The target was a DeoR/GntR family transcriptional regulator from Gammaproteobacteria, possibly a single domain of it: MSLTELTGNPRHDQLLMLIAERGYMNIDELANLLDVSTQTVRRDIRKLSEQGLITRHHGGAGRGFQRR

The starting binder was a nanobody (VHH): QVQLVESGGGMVQPGGSLRLSCAASGFTDEEIGTMWVRRAPGKGPEWVSTIPVSSGTISYADSVKGRFTISRDNAKNTLYLQMNSLKPEDTALYYCATLELYSDTLFIHWGQGTQVTVSS

Folding the sequences together gives this model.
């Protein structure tokens, strides 16, 4: 994955802005707003995750468990 | 609820420098931000820089490349933005942010922001 894809990808910029406006966004909502398939959104999320920009959360409530 | 807290903003003359900090307020050290976003007066949010948590490449917006440096101190779980050669157009409210994926929903978390004002 190259820096150019992260820096020059307007769909990723739009995805970030959509989430920023609302605080959260479901994959189906993102696909509709970006006018792409849900497969495309999942691919985008996978790329962002591989770069370490998205943290995965284990199931349960909200932002994960409190840790000690 | 855990909150990201930005600090280090202030008023500075053009050409000056500031270092912004972002820390987690609350119980967890692992909810550190991974990006900086800014909002200038009368404008929408502008992505500034990202630093991956794992393997990956640090990225900067073209408008700040060569002047800003993002970094993370993992021991303190603190995100930093070193801003050098500041210009009036860098005037904005600066937020640190992180994205979290939970059950097919993306969440963004950010704090209240820290104001940077660059004026001659």
């Amino acid at each position: 994955m190259s820096l150019t894809e992260l820096t020059g990808n307007p769909r990723h910029d739009q995805l970030l802005m959509l989430i920023a406006e609302r605080g959260y966004m479901n994959i189906d909502e993102l696909a509709n707003l970006l006018d792409v398939s849900t497969q495309t959104v999942r691919r985008d999320i996978r790329k962002l995750s591989e770069q370490g920009l998205i943290t995965r959360h284990h199931g349960g409530a909200g932002r994960g468990f409190q840790r000690r | 609820q855990v909150q990201l807290v930005e600090s280090g903003g202030g008023m500075v003359q053009p050409g000056g420098s500031l270092r912004l900090s972002c820390a987690a307020s609350g119980f967890t050290d692992e909810e550190i931000g991974t990006m900086w976003v800014r909002r200038a007066p009368g404008k929408g949010p502008e992505w500034v820089s990202t630093i991956p948590v794992s393997s990956g490449t640090i990225s900067y917006a073209d408008s700040v490349k060569g002047r800003f440096t993002i970094s993370r101190d993992n021991a303190k779980n603190t995100l930093y933005l070193q801003m050098n050669s500041l210009k009036p157009e860098d005037t904005a409210l600066y937020y640190c942010a992180t994205l979290e994926l939970y059950s097919d929903t993306l969440f963004i978390h950010w704090g209240q922001g820290t104001q940077v004002t660059v004026s001659s």

The nanobody bound mainly through CDR3, whose backbone formed hydrogen bonds with target G23, M25, N26, I27 and T55. Binder L99, L106 and I108 covered a hydrophobic patch around target I19 and I54, while binder E100 and Y102 lay against target H57. CDR2 met the edge of the site at target G52 and L53.

Residues are numbered sequentially along each chain, not by an antibody scheme. All structures and outcomes came from computed models and their interface scores, with nothing measured in the laboratory. Each mutant was built on the best design so far, called the working design, and compared with it.

## Mutant 1: L106F

Binder L106, in CDR3, sat among target I19, I45 and I54, and its backbone bonded to that of target M25. With phenylalanine there, the mutant ranked lower. It could not be placed reliably on the target, perhaps because a broad, rigid ring fitted poorly into the space that held leucine.

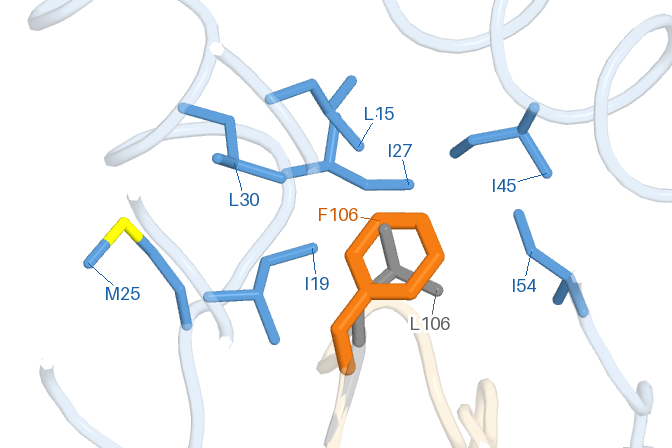
L106F near target I19, M25, I45 and I54, with the old side chain in gray, the new one in orange and target residues in blue. These views use one predicted model apiece and draw its polar contacts as dashes; the text counts only contacts that most of the models share.

## Mutant 2: P52Q

P52Q replaced a CDR2 proline that only grazed target Q51 and G52. The score was essentially unchanged, and the substitution was not kept. Glutamine rested against target Q51, but this polar contact at the rim apparently added little.

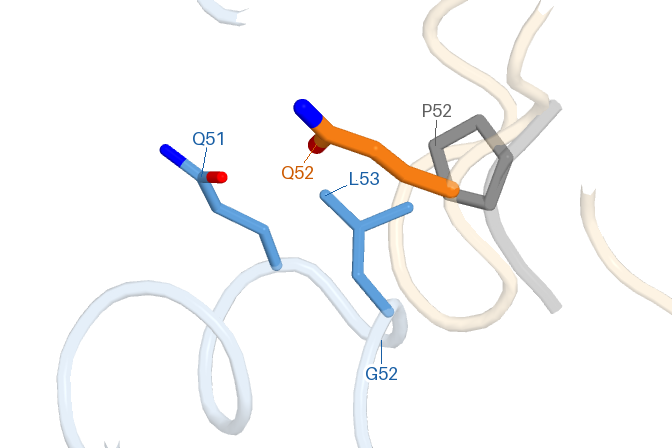
P52Q beside target Q51, G52 and L53.

## Mutant 3: I51L and P52V

The same proline became valine, and its neighbour I51, which had no lasting target contact, became leucine. The modelled interface deteriorated sharply, and no dependable binding mode emerged. Since glutamine had been tolerated, losing proline was an unlikely explanation by itself. Altered side-chain branching at either position may have disturbed CDR2.

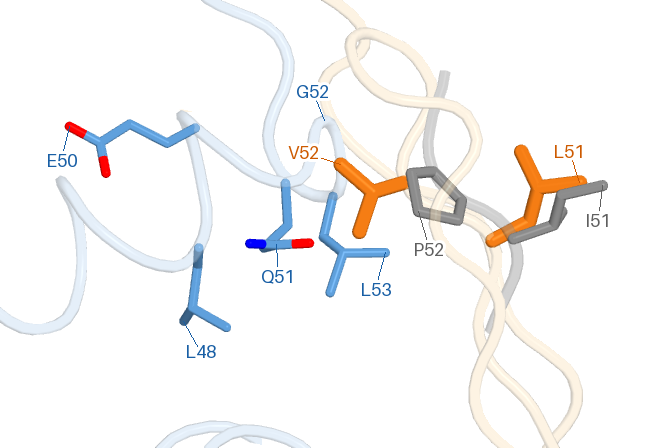
I51L and P52V laid onto the working design's pose, near target Q51, G52 and L53.

## Mutant 4: F27T, T57M and T105M

Binder F27 in CDR1 and T57 in CDR2 made no steady contact, whereas T105 in CDR3 touched target Y24, M25 and N26 and hydrogen-bonded to N26. This mutant ranked about level with the working design, which was retained. Methionine still lay against target Y24 and N26, but the hydrogen bond was gone, as was a backbone bond from binder D104 to N26. Those bonds seemed dispensable, unless the other changes compensated.

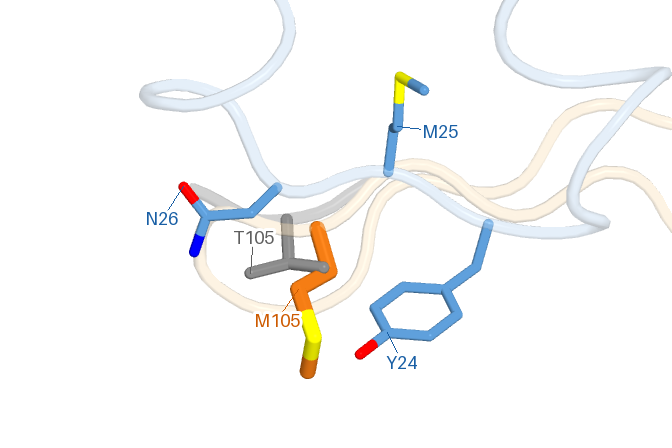
T105M beside target Y24, M25 and N26.

## Mutant 5: E100Q and L106F

L106F, in the hydrophobic patch, was paired with a substitution of CDR3 E100, which hydrogen-bonded to target H57 and touched target R63. The pair scored far below the working design and gave no trustworthy pose. The drop exceeded that of L106F alone, suggesting an added cost from removing a negative charge near the arginine.

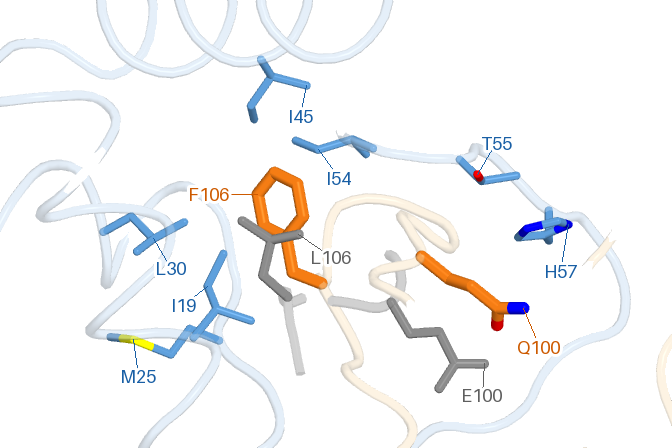
L106F and E100Q with target I19, I45, I54 and H57.

## Mutant 6: P52W, E100Q and Y102H

Tryptophan replaced the CDR2 proline at the rim, E100Q neutralised the glutamate beside target H57, and histidine replaced binder Y102, which lay against target H57 and G59. The result was greatly inferior by the score, and its placement was uncertain. Added bulk in CDR2 or the alteration of both partners of H57 could have been responsible.

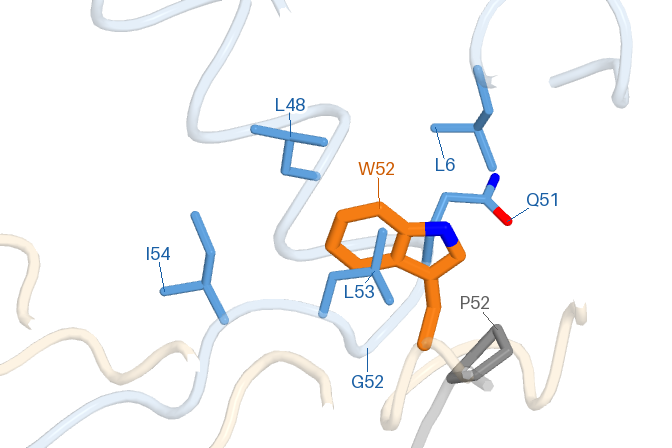
P52W overlaid on the working design's pose, near target L6, Q51, G52 and L53.

## Mutant 7: L106T and I108Y

Both substitutions lay over the hydrophobic patch, where binder L106 reached target I19, I45 and I54, and binder I108 touched target I19, A20 and G23. The mutant ranked far lower, with no reliable model of its contacts. Threonine is shorter than leucine, and both new residues carry hydroxyl groups, which are probably costly to bury on this surface.

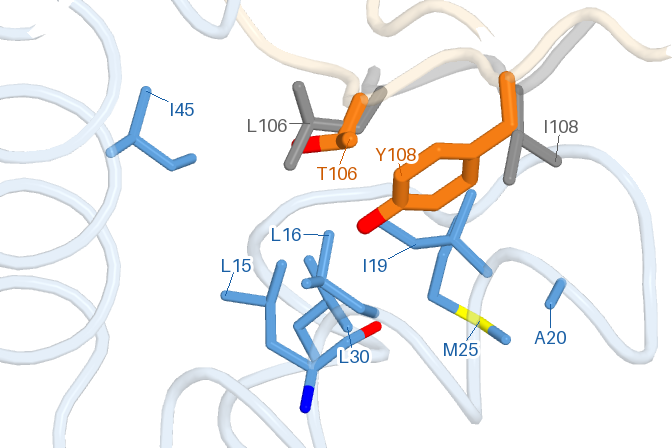
L106T and I108Y laid onto the working design's pose, with target L16, I19, A20 and I45.

## Mutant 8: E31I, E100S and L106G

E31I changed a CDR1 residue without steady contacts, E100S shortened a partner of target H57 and R63, and L106G removed the side chain between target I19, I45 and I54. The score fell far below that of the working design. No convincing complex was predicted. An emptied hydrophobic pocket was a plausible cause, although the three effects could not be separated.

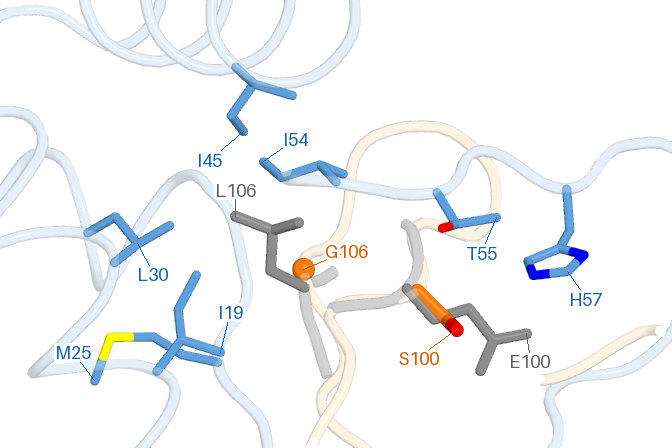
L106G and E100S with target I19, I45, I54 and H57.

## Mutant 9: D104N

CDR3 D104 formed a salt bridge with target R42, touched target I27 and made backbone hydrogen bonds with target N26 and I27. With asparagine, the modelled interface improved, and this mutant became the working design. N104 lost the salt bridge but kept the other contacts, and framework P45 now reached target E21. The backbone bonds may have mattered more than the charge, but the local contacts did not explain the gain.

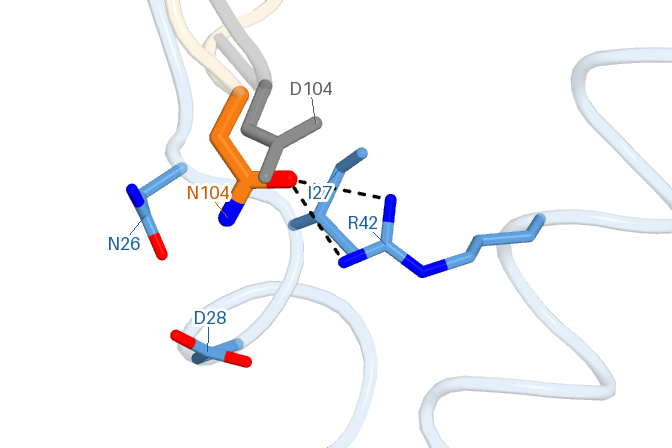
D104N beside target N26, I27, D28 and R42.

## Mutant 10: I108H

Histidine replaced binder I108, which rested on target I19 and A20 and shared a backbone hydrogen bond with target G23. This single substitution ranked far lower and left the binding mode unresolved. The polar imidazole probably found too little on this nonpolar surface to repay its loss of water.

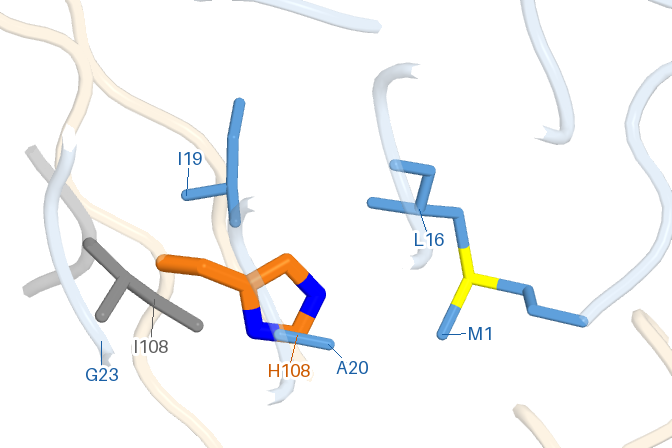
I108H near target L16, I19, A20 and G23.

## Mutant 11: N104D, T105E and I108F

N104D restored aspartate beside target I27, T105E put an acid where threonine touched target Y24, M25 and N26, and I108F enlarged the residue over target I19 and A20. The combination was inferior by the score.

The pose shifted. The salt bridge to target R42 returned and F108 kept isoleucine's contacts, but E105 only brushed target M25 and N26. Binder P45 left target A20 and E21, and binder L99 lost one backbone bond to target T55. These losses may have contributed, but no single substitution could be blamed.

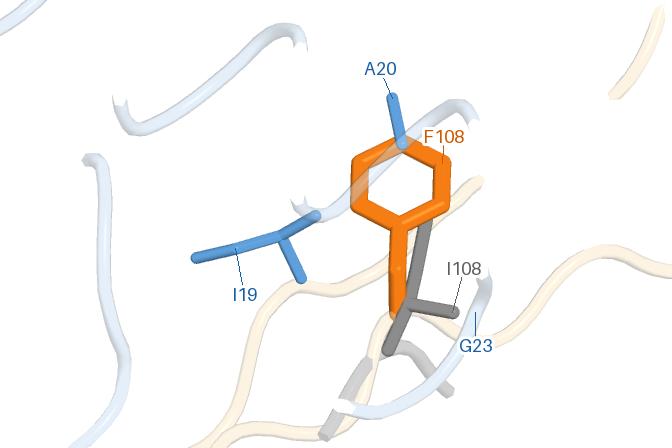
I108F beside target I19, A20 and G23.

## Mutant 12: L106G

Here the leucine lodged among target I19, I45 and I54 became glycine with no other change. The modelled interface deteriorated severely, and the nanobody had no well-defined placement. Glycine can still make backbone hydrogen bonds, so the likely costs were the missing hydrophobic side chain and a more flexible CDR3.

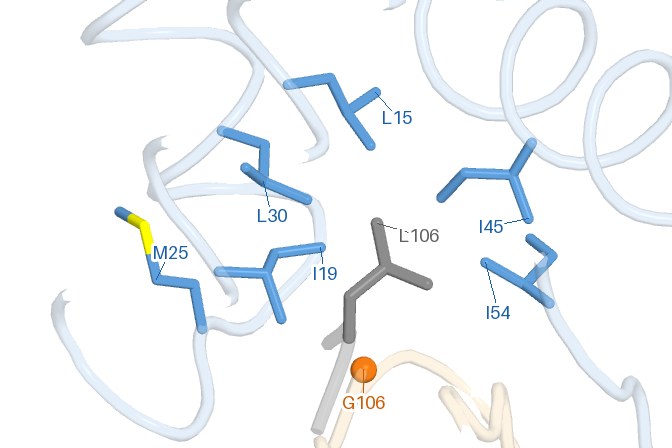
L106G among target I19, M25, L30, I45 and I54.

## Mutant 13: D29L, N104D and T105E

D29L changed a CDR1 residue with no regular target contact. It came with N104D, beside target I27, and T105E, over target Y24, M25 and N26. This mutant scored above the working design and replaced it.

L29 made no steady contact either, D104 regained the salt bridge to target R42, and E105 merely skimmed the surface. In a shifted pose, binder G33 and W47 gained backbone hydrogen bonds with target T55 and S2, respectively, and binder P45 moved from target E21 to M17. Binder L99 lost one bond to target T55, and binder L106 drew away from target I45. Mutant 11 had shared both acidic substitutions, so the difference lay in adding D29L, retaining I108, or both. Any effect of L29 was presumably indirect.

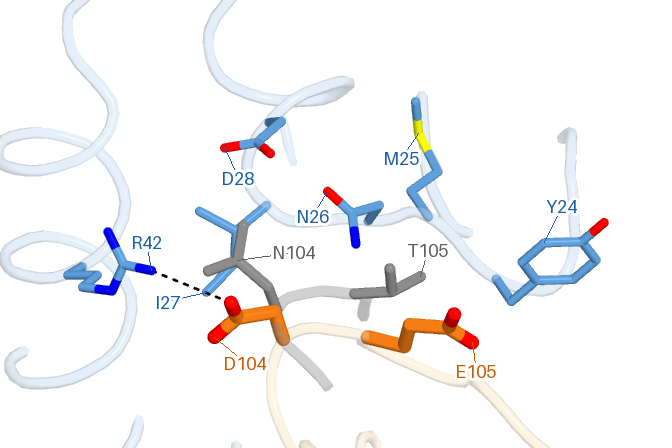
N104D and T105E with target Y24, N26, I27 and R42.

## Mutant 14: D104L and L106T

Leucine replaced the aspartate paired with target R42, and threonine replaced the leucine against target I19 and I54. The mutant ranked far lower, and its contacts could not be assigned with confidence. Asparagine had shown that position 104 could do without a charge. Likelier causes were a nonpolar group in that polar setting or a small, polar one at 106.

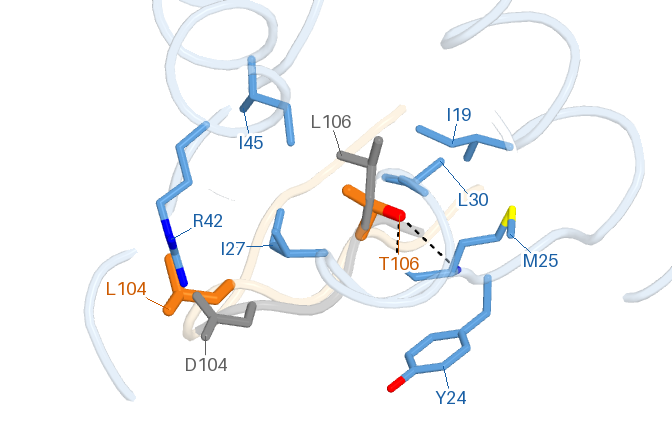
D104L and L106T with target I19, M25, I27 and R42.

## Mutant 15: E31S, Y102H and I108T

In the working design, binder E31 lightly touched target T55, binder Y102 lay along target H57, A61, G62 and R63, and binder I108 met target I19 and G23. Substituting all three gave a design far inferior by the score, with no credible pose. Histidine may have covered the target loop less well, and threonine brought polarity to the hydrophobic patch, but neither was tested alone.

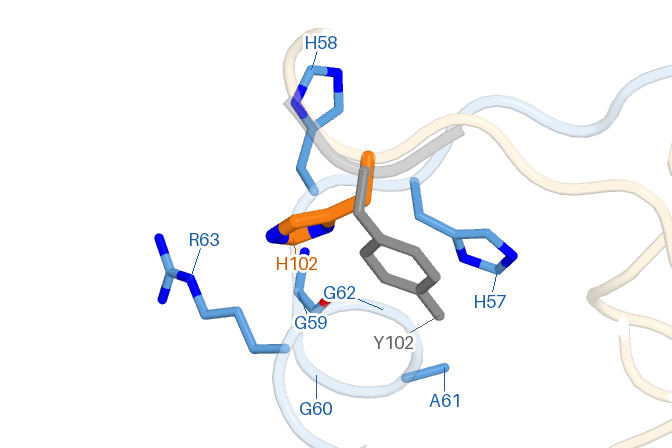
Y102H beside target H57, A61, G62 and R63.

## Mutant 16: L99I, L101H and I108V

Three aliphatic CDR3 residues changed: L99 on target I19 and I54, L101 on target I45 and R56, and I108 on target I19 and G23. The modelled interface deteriorated greatly.

All three kept their backbone bonds, and H101 and V108 kept their neighbours, but I99 no longer reached target I19. As the pose shifted, binder W47 exchanged target S2 for L16, while binder P45 and T50 gained target E21 and L6. Poorer coverage of the patch may have mattered, though the contacts hardly explained so large a fall.

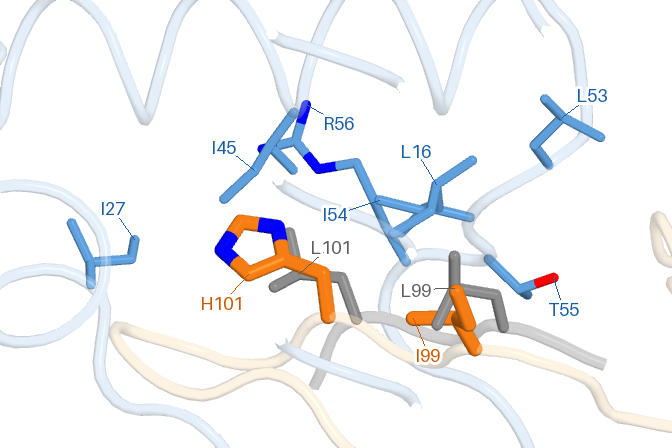
L99I and L101H with target I45, I54, T55 and R56.

## Mutant 17: F27Y, T57N and L99V

Binder F27 and T57 made glancing contact with target R63 and Q51, respectively, while binder L99 sat on target I19 and I54. The triple mutant scored below the working design. V99 preserved leucine's contacts, but Y27 and N57 had no steady ones. Binder W47 lost target S2 and L3, which perhaps outweighed new contacts from binder P45 and L106 to target E21 and I45.

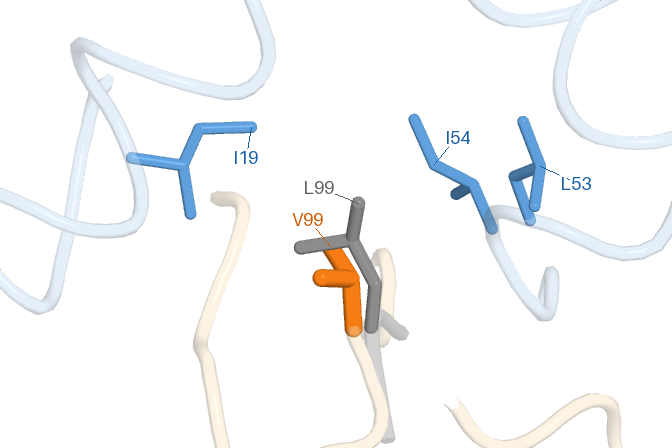
L99V near target I19, L53 and I54.

## Mutant 18: E105I and I108F

Isoleucine replaced the CDR3 glutamate that skimmed target M25 and N26, and phenylalanine replaced the isoleucine on target I19 and G23. The mutant ranked higher and became the working design.

I105 settled against target Y24 and N26, and F108 extended its reach to target L16 and A20 while keeping the backbone bond to G23. Binder M35 met target L53 and binder L106 regained target I45, although binder E100 lost a salt bridge with target R63. Broader hydrophobic contact was the likely benefit. The credit belonged to the pair, since neither was tested alone and I108F had also appeared in the lower-ranking mutant 11.

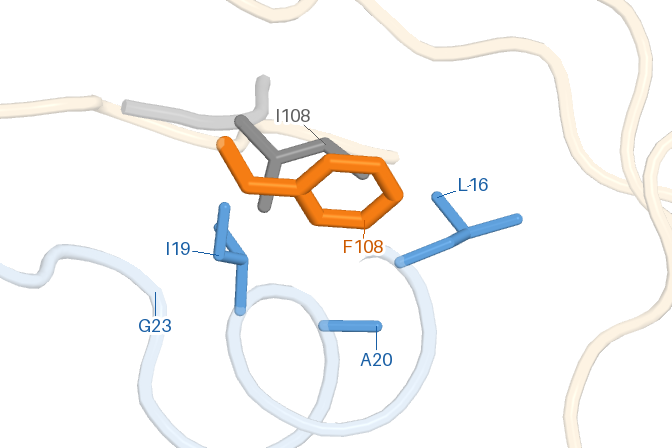
I108F against target L16, I19, A20 and G23.

## The final design and what the target favors

Mutant 18 was the best design overall. It ranked far higher than the start, had a confidently predicted interface, and carried the net substitutions D29L, T105I and I108F.

Its sequence was: QVQLVESGGGMVQPGGSLRLSCAASGFTLEEIGTMWVRRAPGKGPEWVSTIPVSSGTISYADSVKGRFTISRDNAKNTLYLQMNSLKPEDTALYYCATLELYSDILFFHWGQGTQVTVSS

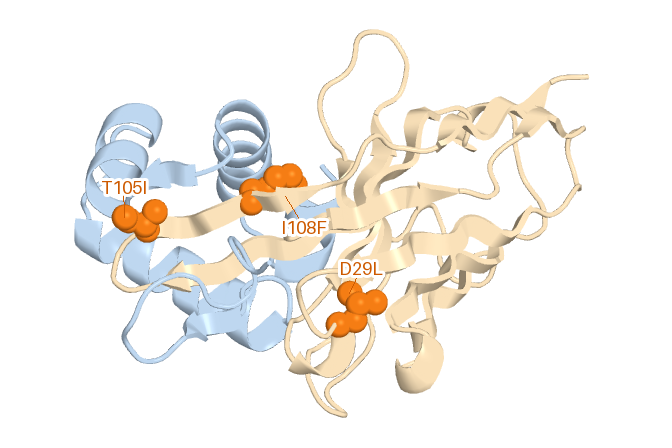
The final complex, with the target in pale blue, the binder in pale orange and side chains that differ from the start as orange spheres.

The predictions favor a CDR3 that pairs its backbone with target G23, M25 and I27 on one side and T55 and H57 on the other, with nonpolar side chains covering the patch between. Binder position 106 had the clearest preference, leucine, as both phenylalanine and glycine ranked lower on their own. Position 108 suited isoleucine or, alongside I105, phenylalanine. Leucines at 99 and 101 were also favored, though they were only varied in combinations.

Around that core, the models favor keeping binder E100 and Y102 beside target H57, aspartate or asparagine at 104, and framework W47 against the target's N-terminal helix. Position 105 was more permissive, with isoleucine against target Y24 in the best design. The predictions argue against shrinking or enlarging L106, placing polar groups on the hydrophobic patch, and assuming that one more contact or salt bridge will by itself improve a design.